User: The target is archaeal prefoldin subunit beta: MVEDKEIELQSLQQQLQLLSLQKQQLKIQSEEIDHSLNEIEKAKGEMYRLVGPILIKSTKEEIVKDLNDRKSTIDARLQILEKQEDRIKKQITELRSKK
The starting binder is a nanobody: EVQLVESGGGLVQPGGSLRLSCAASGVTFDDYASGWFRQAPGKGREFVATHLWIDGRGRTNYADSVKGRFTISRDNAGNSVYLQMNSLRAEDTAVYYCLFLGPGPNPARGVVDYWGQGTQVTVSS

Structure prediction before any mutation:
Amino acid sequence: MVEDKEIELQSLQQQLQLLSLQKQQLKIQSEEIDHSLNEIEKAKGEMYRLVGPILIKSTKEEIVKDLNDRKSTIDARLQILEKQEDRIKKQITELRSKK
Amino acid sequence: EVQLVESGGGLVQPGGSLRLSCAASGVTFDDYASGWFRQAPGKGREFVATHLWIDGRGRTNYADSVKGRFTISRDNAGNSVYLQMNSLRAEDTAVYYCLFLGPGPNPARGVVDYWGQGTQVTVSS
């Protein structure tokens, strides 16, 4: 009983740590997209986007579309992941409060 | 065990309408996103629309190429997602894939992508 609670608590803490790492990776990607969108507003001259290992000449409009599409999916993943983190945190709190 | 089955594709004339359905099974999530992507012959998969459902509230996002013509929705139970496609054009011809983003059976894996098999939409005179 007590040993089972300790094992479960350790598992939940491990899960939370892994989700936190995934969240940070998505936040970095989202911030990089925001930065790129701000920089494209100021950009002059020829523009390119990366498709795999290849740079392809692109218009500002094409680049903005690609970045906005990517951001939409990343933001959705972040929100779902944050809810999953909240559920695990609640489970940890409930486990710790049982005496 | 999450399975997605698309339906509603077919052949339609330009200016016509179609309604795609995505039926989900094995889904028990309270908070999730669903959406549609499409792939034309010889092209990569393109974002079409998403519907994010968090805390009982929905938020939609659309690709610019379909705004005002396509509408994403879901039923109240959240088991089905729909894409209403109006004012169809030849460039909308593609295989349309349903996407579902949600927690997997292993919570440590975070958000898992579930894809349907695709349904063909052909817009031709």
């Amino acid at each position: 009983m007590v040993e089972d609670k300790e094992i479960e608590l350790q598992s939940l803490q491990q899960q939370l740590q892994l989700l936190s790492l995934q969240k940070q990776q998505l936040k970095i990607q989202s911030e990089e997209i925001d930065h790129s969108l701000n920089e494209i507003e100021k950009a002059k001259g020829e523009m390119y986007r990366l498709v795999g290992p290849i740079l392809i000449k692109s218009t500002k409009e094409e680049i903005v579309k690609d970045l906005n599409d990517r951001k939409s999916t990343i933001d959705a993943r972040l929100q779902i992941l944050e809810k999953q983190e909240d559920r695990i945190k609640k489970q940890i709190t409930e486990l710790r409060s049982k005496k | 065990e999450v399975q997605l089955v698309e339906s509603g594709g077919g052949l339609v004339q330009p200016g016509g309408s179609l309604r795609l359905s995505c039926a989900a099974s094995g889904v028990t999530f309270d908070d999730y996103a669903s959406g549609w992507f499409r792939q034309a012959p010889g092209k990569g998969r393109e974002f079409v629309a998403t519907h994010l459902w968090i805390d009982g509230r929905g938020r939609t996002n659309y690709a610019d190429s379909v705004k005002g013509r396509f509408t994403i929705s879901r039923d109240n139970a959240g088991n089905s997602v729909y894409l209403q496609m109006n004012s169809l054009r030849a460039e909308d011809t593609a295989v349309y894939y349903c996407l579902f983003l949600g927690p997997g059976p292993n919570p440590a894996r975070g958000v898992v992508d579930y894809w349907g098999q695709g349904t063909q939409v052909t817009v031709s005179s």
Where do they meet?

Reply: On the target's helices, along Gln15 to Gln22 and Lys65 to Gln84, where nonpolar Ala76, Ile80 and Leu81 lie among polar and charged residues. All structures and outcomes here are computed predictions, untested by experiment. Numbering is sequential along each chain, not an antibody scheme.

User: The first trial puts L52Y and R109Y into the nanobody. Are they likely to strengthen binding?

Reply: No, they probably weaken it greatly. Leu52 in CDR2 rests against target Ala76, Gln79 and Ile80, while Arg109 in CDR3 only grazes target Gln22. The variant has no reliable placement. Tyrosine may overfill the space at 52, but either mutation could be responsible.

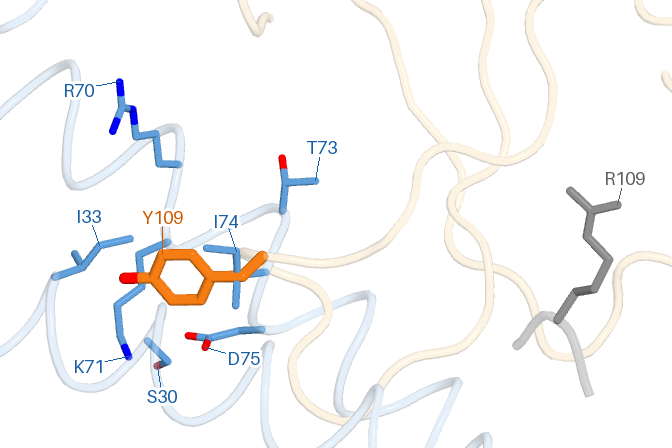
R109Y laid onto the earlier pose, with target residues including Arg70, Thr73 and Ile74; close-ups show the old side chain gray, the new orange and the target blue. Throughout, dashed lines are the polar contacts of just the one model drawn; the text goes by what most predictions agree on, which may be fewer bonds.

User: True or false: Y32R would favor binding relative to the current lead.

Reply: False; it is predicted to disfavor binding strongly. Tyr32 in CDR1 just brushes target Ile80, yet with arginine the complex becomes uncertain. So light a contact explains little; the ring may support the loop itself.

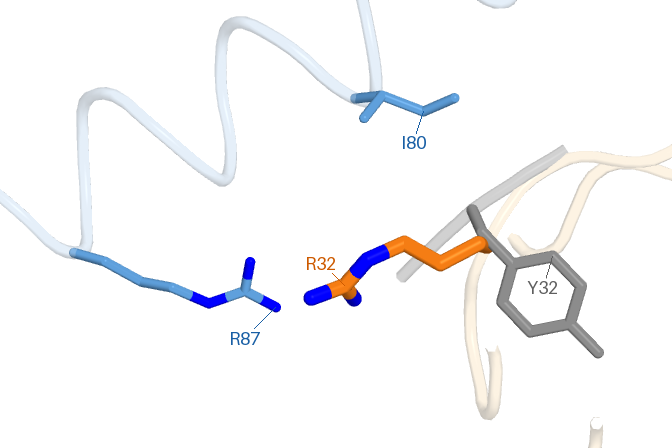
Y32R laid onto the earlier pose, with target Ile80 and Arg87.

User: Do L52F and L101E leave affinity intact?

Reply: No, predicted affinity drops sharply, and no dependable pose remains. Position 52 again receives a ring, and CDR3's Leu101, which lies against target Arg77, becomes charged. Glutamate could in principle pair with arginine, but offers less nonpolar surface for packing. The two effects cannot be separated.

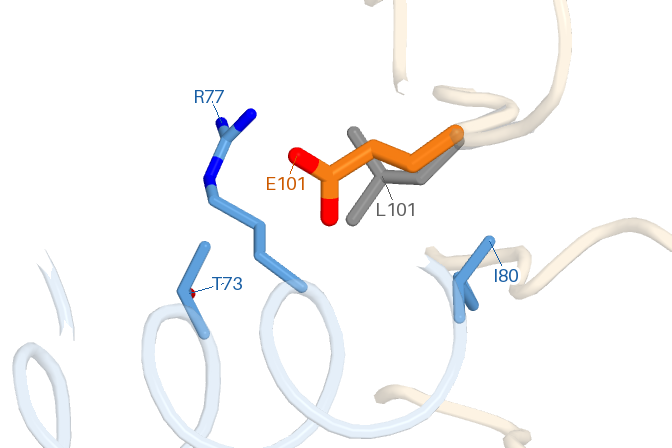
L101E laid onto the earlier pose, with target Thr73, Arg77 and Ile80.

User: Are D31A and I54D likely to strengthen binding?

Reply: No, they probably weaken it. Asp31 in CDR1 touches target Lys83 and forms a salt bridge with Arg87, which alanine cannot make. Ile54 in CDR2 covers target Ile80 and Lys83, and aspartate is a poor partner for isoleucine. The new contacts cannot be determined.

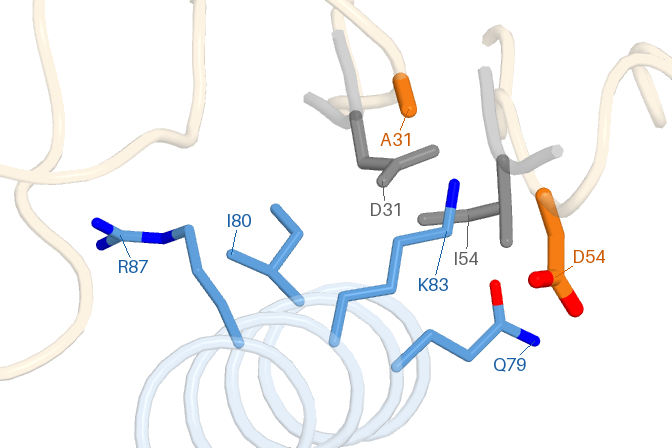
I54D and D31A with target Gln79, Ile80, Lys83 and Arg87.

User: True or false: I54F with G110L would favor binding.

Reply: False; the pair is expected to disfavor it. Phenylalanine keeps position 54 nonpolar but changes its shape. Leucine adds bulk in CDR3, where Gly110 skims target Leu19, Gln22 and Gln84. Crowding at either spot might explain why the variant finds no clear pose.

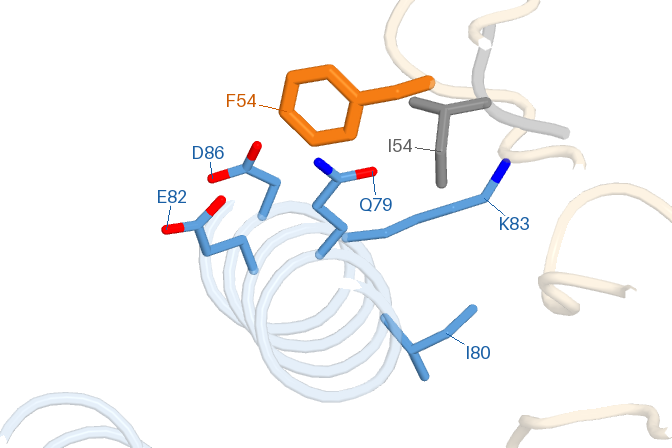
I54F with target residues including Gln79, Ile80 and Lys83.

User: Do W53T and P103A leave affinity intact?

Reply: Predicted affinity actually increases, and this becomes the current lead. Position 53 in CDR2 has no lasting target contact before or after, and Ala103 in CDR3 meets target Gln84 as proline does. Elsewhere, binder Leu101 reaches target Ile80, and binder Val111 gains a backbone hydrogen bond to target Gln22. The loops may settle better, though neither mutation can be credited alone.

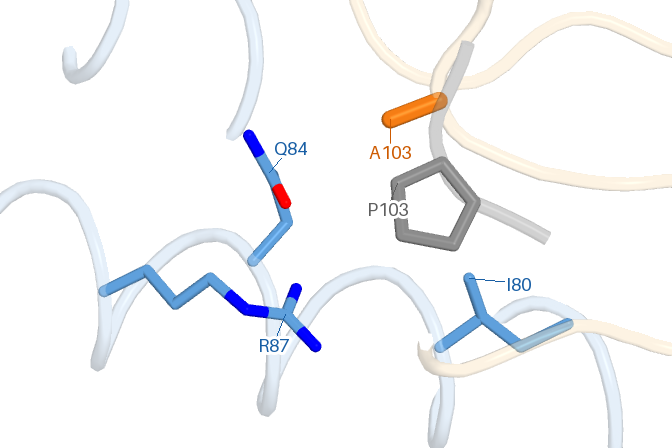
P103A with target Ile80, Gln84 and Arg87.

User: Is D113E likely to strengthen binding?

Reply: No, it probably weakens it. Both acids bridge from CDR3 to target Arg77, but the longer one seems to shift its surroundings. Binder Asn61 loses its hydrogen bond to target Ser72, Leu101 leaves target Ile80, and the backbone bond to target Gln22 passes from Val111 to Ala108. New packing of binder Phe47 on target Ser72, and of Val111 on target Arg77, apparently does not compensate.

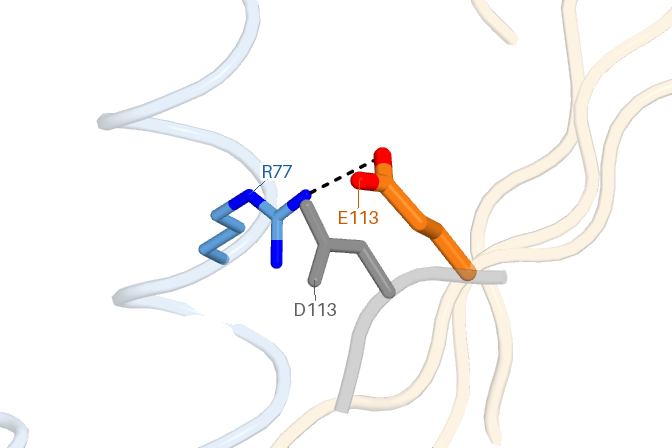
D113E with target Arg77.

User: True or false: I54Y with L101K would favor binding.

Reply: False; it should disfavor binding heavily, and the predicted pose is unreliable. In the current lead, Ile54 nestles against target Gln79, Ile80 and Lys83, and Leu101 against target Arg77 and Ile80. Tyrosine may be too large, and lysine may be repelled by Arg77.

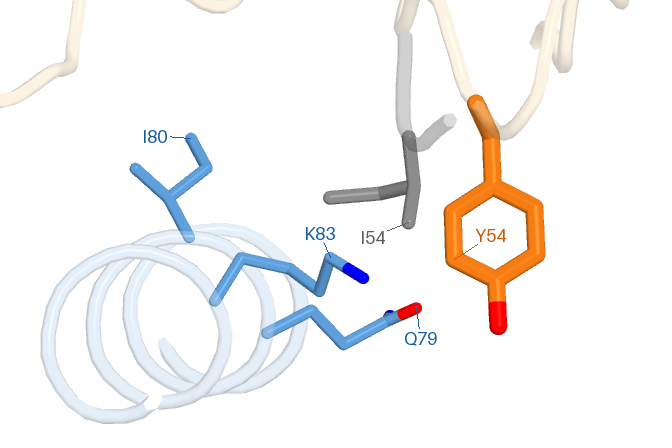
I54Y laid onto the earlier pose, with target Gln79, Ile80 and Lys83.

User: Do D30F and D113V leave affinity intact?

Reply: No, predicted affinity falls steeply. Asp30 in CDR1 packs and pairs with target Arg87, and Asp113 pairs with target Arg77. Nonpolar replacements can form neither salt bridge, which plausibly explains why no convincing complex emerges.

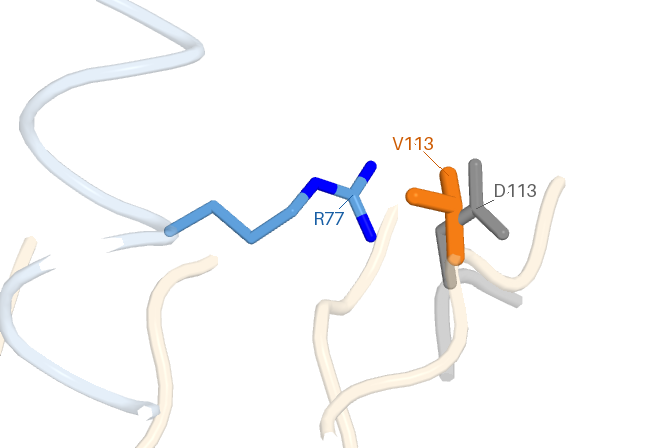
D113V laid onto the earlier pose, with target Arg77.

User: Is I54E likely to strengthen binding?

Reply: No, it probably weakens it greatly. Glutamate might seem suited to target Lys83, but Ile54 also covers target Gln79 and Ile80, and this mutation alone leaves the pose in doubt. Together with the aspartate and aromatic variants, it suggests a need for compact, nonpolar packing here.

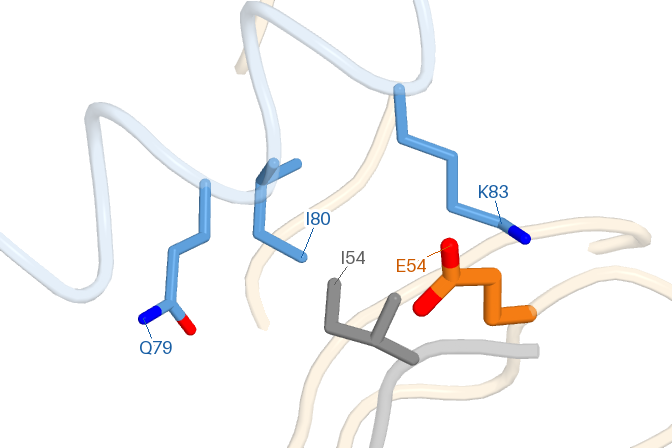
I54E with target Gln79, Ile80 and Lys83.

User: True or false: D55W with G102I would favor binding.

Reply: False; the prediction is far worse, with no settled pose. Tryptophan removes the charge with which Asp55 in CDR2 holds target Lys83. Isoleucine may crowd or stiffen CDR3 where Gly102 passes lightly over target Ile80. Either could account for the loss.

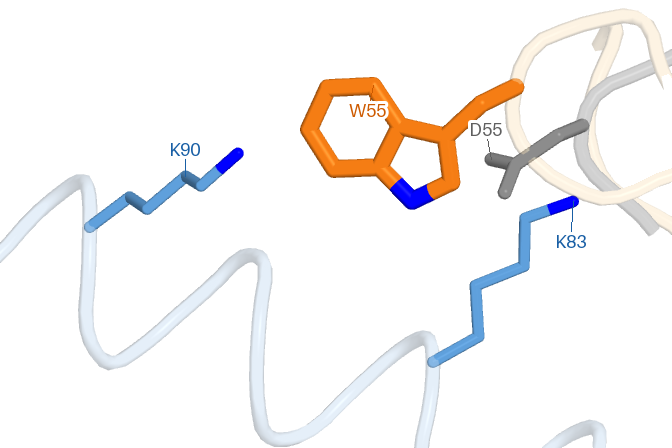
D55W with target Lys83 and Lys90.

User: Does S34M leave affinity intact?

Reply: Predicted affinity in fact rises, so S34M joins the current lead. Neither residue at this CDR1 position keeps contact with the target. However, binder Phe37 and Leu101 now meet target Thr73, and Phe47 meets target Ser72, while the Asn61 bond to Ser72 and Leu101's contact with Ile80 disappear. Methionine may act indirectly, by filling space within the nanobody.

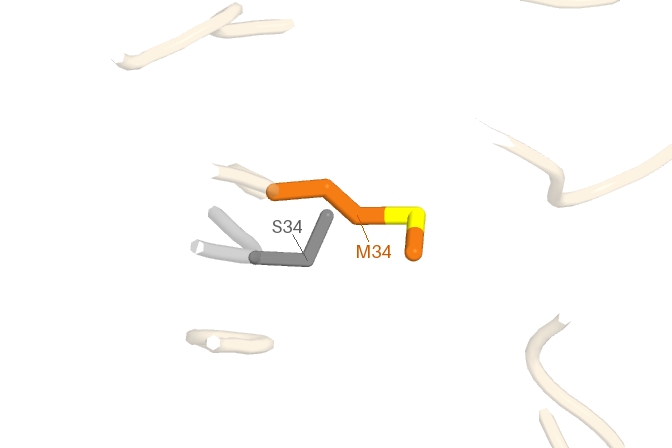
S34M, with no target residue close enough to draw.

User: Are F29S and D31N likely to strengthen binding?

Reply: Yes, likely, and both are carried forward. Position 29 in CDR1 makes no consistent target contact either way. Asn31 still lies against target Lys83 but gives up the salt bridge to Arg87, so that bridge appears dispensable. Binder Asn61 regains its bond to target Ser72 and Gly110's backbone bonds to target Gln84, while Leu101 leaves target Thr73. Which mutation helps is unresolved.

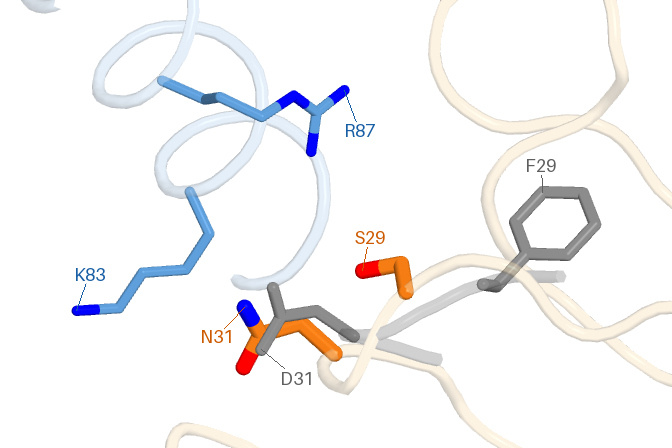
D31N and F29S with target Lys83 and Arg87.

User: True or false: S29Y with D55N would favor binding.

Reply: False; it is predicted to disfavor binding strongly. Tyr29, like serine, has no stable target contact. Asp55 both packs and forms a salt bridge with target Lys83, whereas neutral Asn55 hardly reaches it. Binder Asn61 also loses target Ser72, though Leu101 recovers target Thr73. The missing charge is a plausible cause, but Tyr29 may contribute.

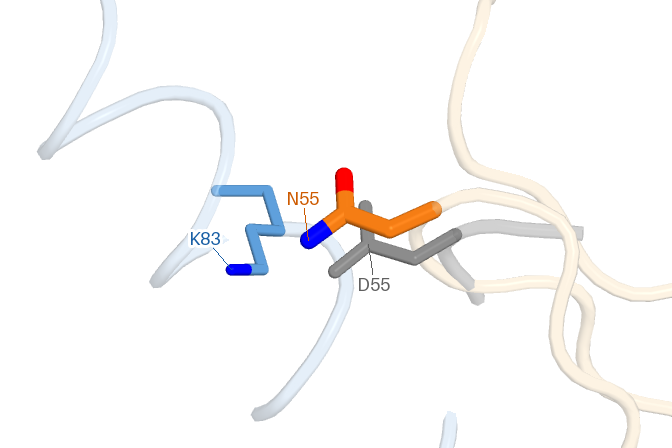
D55N with target Lys83.

User: Do L52I and G110F leave affinity intact?

Reply: No, predicted affinity drops sharply and the placement becomes unclear. Isoleucine branches closer to the backbone than Leu52, perhaps spoiling the fit on target Ala76, Gln79 and Ile80. Phenylalanine adds a ring where Gly110's backbone bonds to target Gln84, and may not have room.

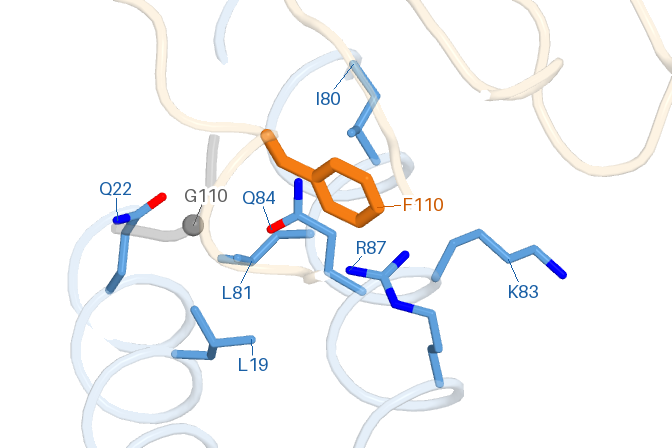
G110F laid onto the earlier pose, with target residues including Leu19, Gln22 and Gln84.

User: Are A33L and R59G likely to strengthen binding?

Reply: No, they probably weaken it. Leu33 in CDR1 brushes target Ala76 and Ile80 just as alanine does, while glycine removes the hydrogen bond from CDR2's Arg59 to target Gln79. Binder Glu46, Leu52 and Gly110 also lose target Lys65, Gln79 and Gln84, respectively. A new backbone bond from binder Thr28 to target Arg87 seems too little in return.

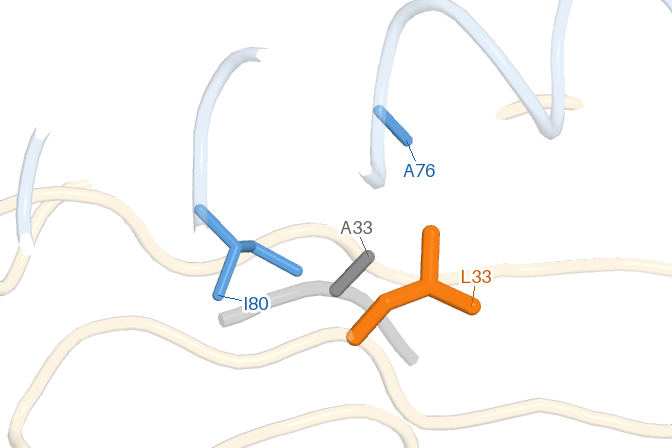
A33L with target Ala76 and Ile80.

User: True or false: Y32Q would favor binding.

Reply: False; it is expected to disfavor binding strongly. Glutamine grazes target Ile80 as tyrosine does. Binder Leu101 gains Ile80, but Leu52 loses target Gln79 and Gly110 its bond to target Gln84. Since arginine also fares badly here, the ring may help organize the binding loops.

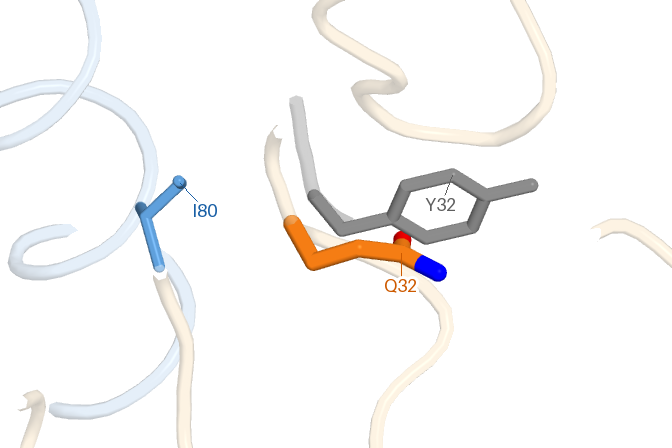
Y32Q with target Ile80.

User: Do R59H and G110D leave affinity intact?

Reply: No, predicted affinity falls steeply, with no trustworthy pose. Histidine may be too short to replace Arg59's bond to target Gln79. Aspartate, like leucine and phenylalanine, may disturb the backbone at Gly110, although each of those comes paired with another mutation.

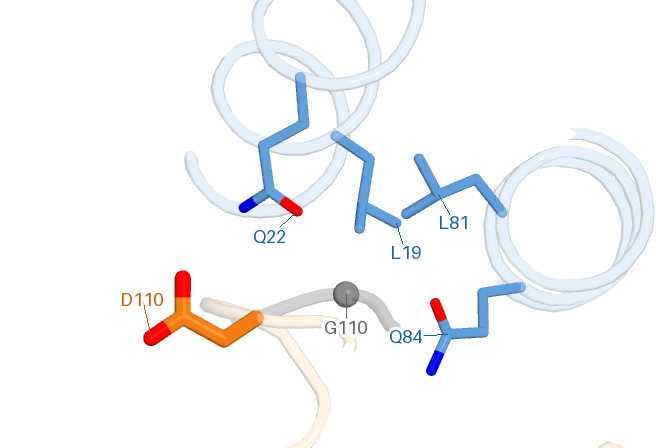
G110D with target Leu19, Gln22, Leu81 and Gln84.

User: Which design is best overall?

Reply: The one carrying F29S, D31N, S34M, W53T and P103A: EVQLVESGGGLVQPGGSLRLSCAASGVTSDNYAMGWFRQAPGKGREFVATHLTIDGRGRTNYADSVKGRFTISRDNAGNSVYLQMNSLRAEDTAVYYCLFLGAGPNPARGVVDYWGQGTQVTVSS
It is predicted to bind far better than the starting design, with moderate confidence in the modelled interface.

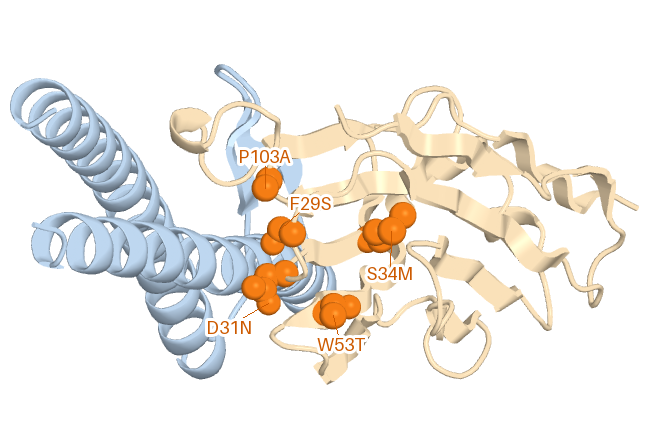
The whole final complex, with the target pale blue, the binder pale orange and side chains that differ from the start as orange spheres.

User: What does this target want from a binder?

Reply: The predictions favor aliphatic side chains around target Arg77 and Ile80, supplied by binder Leu52, Ile54, Leu101 and Val111. Around them, they favor acids facing the target's positive charges: Asp113 for Arg77, Asp55 for Lys83 and Glu46 for Lys65. Binder Arg59 and Asn61 bond to target Gln79 and Ser72, the CDR3 backbone bonds to target Gln22 and Gln84, and framework Phe37 and Phe47 rest on target Thr73 and Asp69.

They also favor keeping binder Tyr32 and Gly110, and they disfavor glutamate at 54 or 113. Evidence from paired mutations argues more tentatively against rings at 52 or 54, charge at 101, and losing the acid at 55 or 113. The predicted gains come from positions at the edge of the interface or outside it, such as Met34, with the central side chains left in place.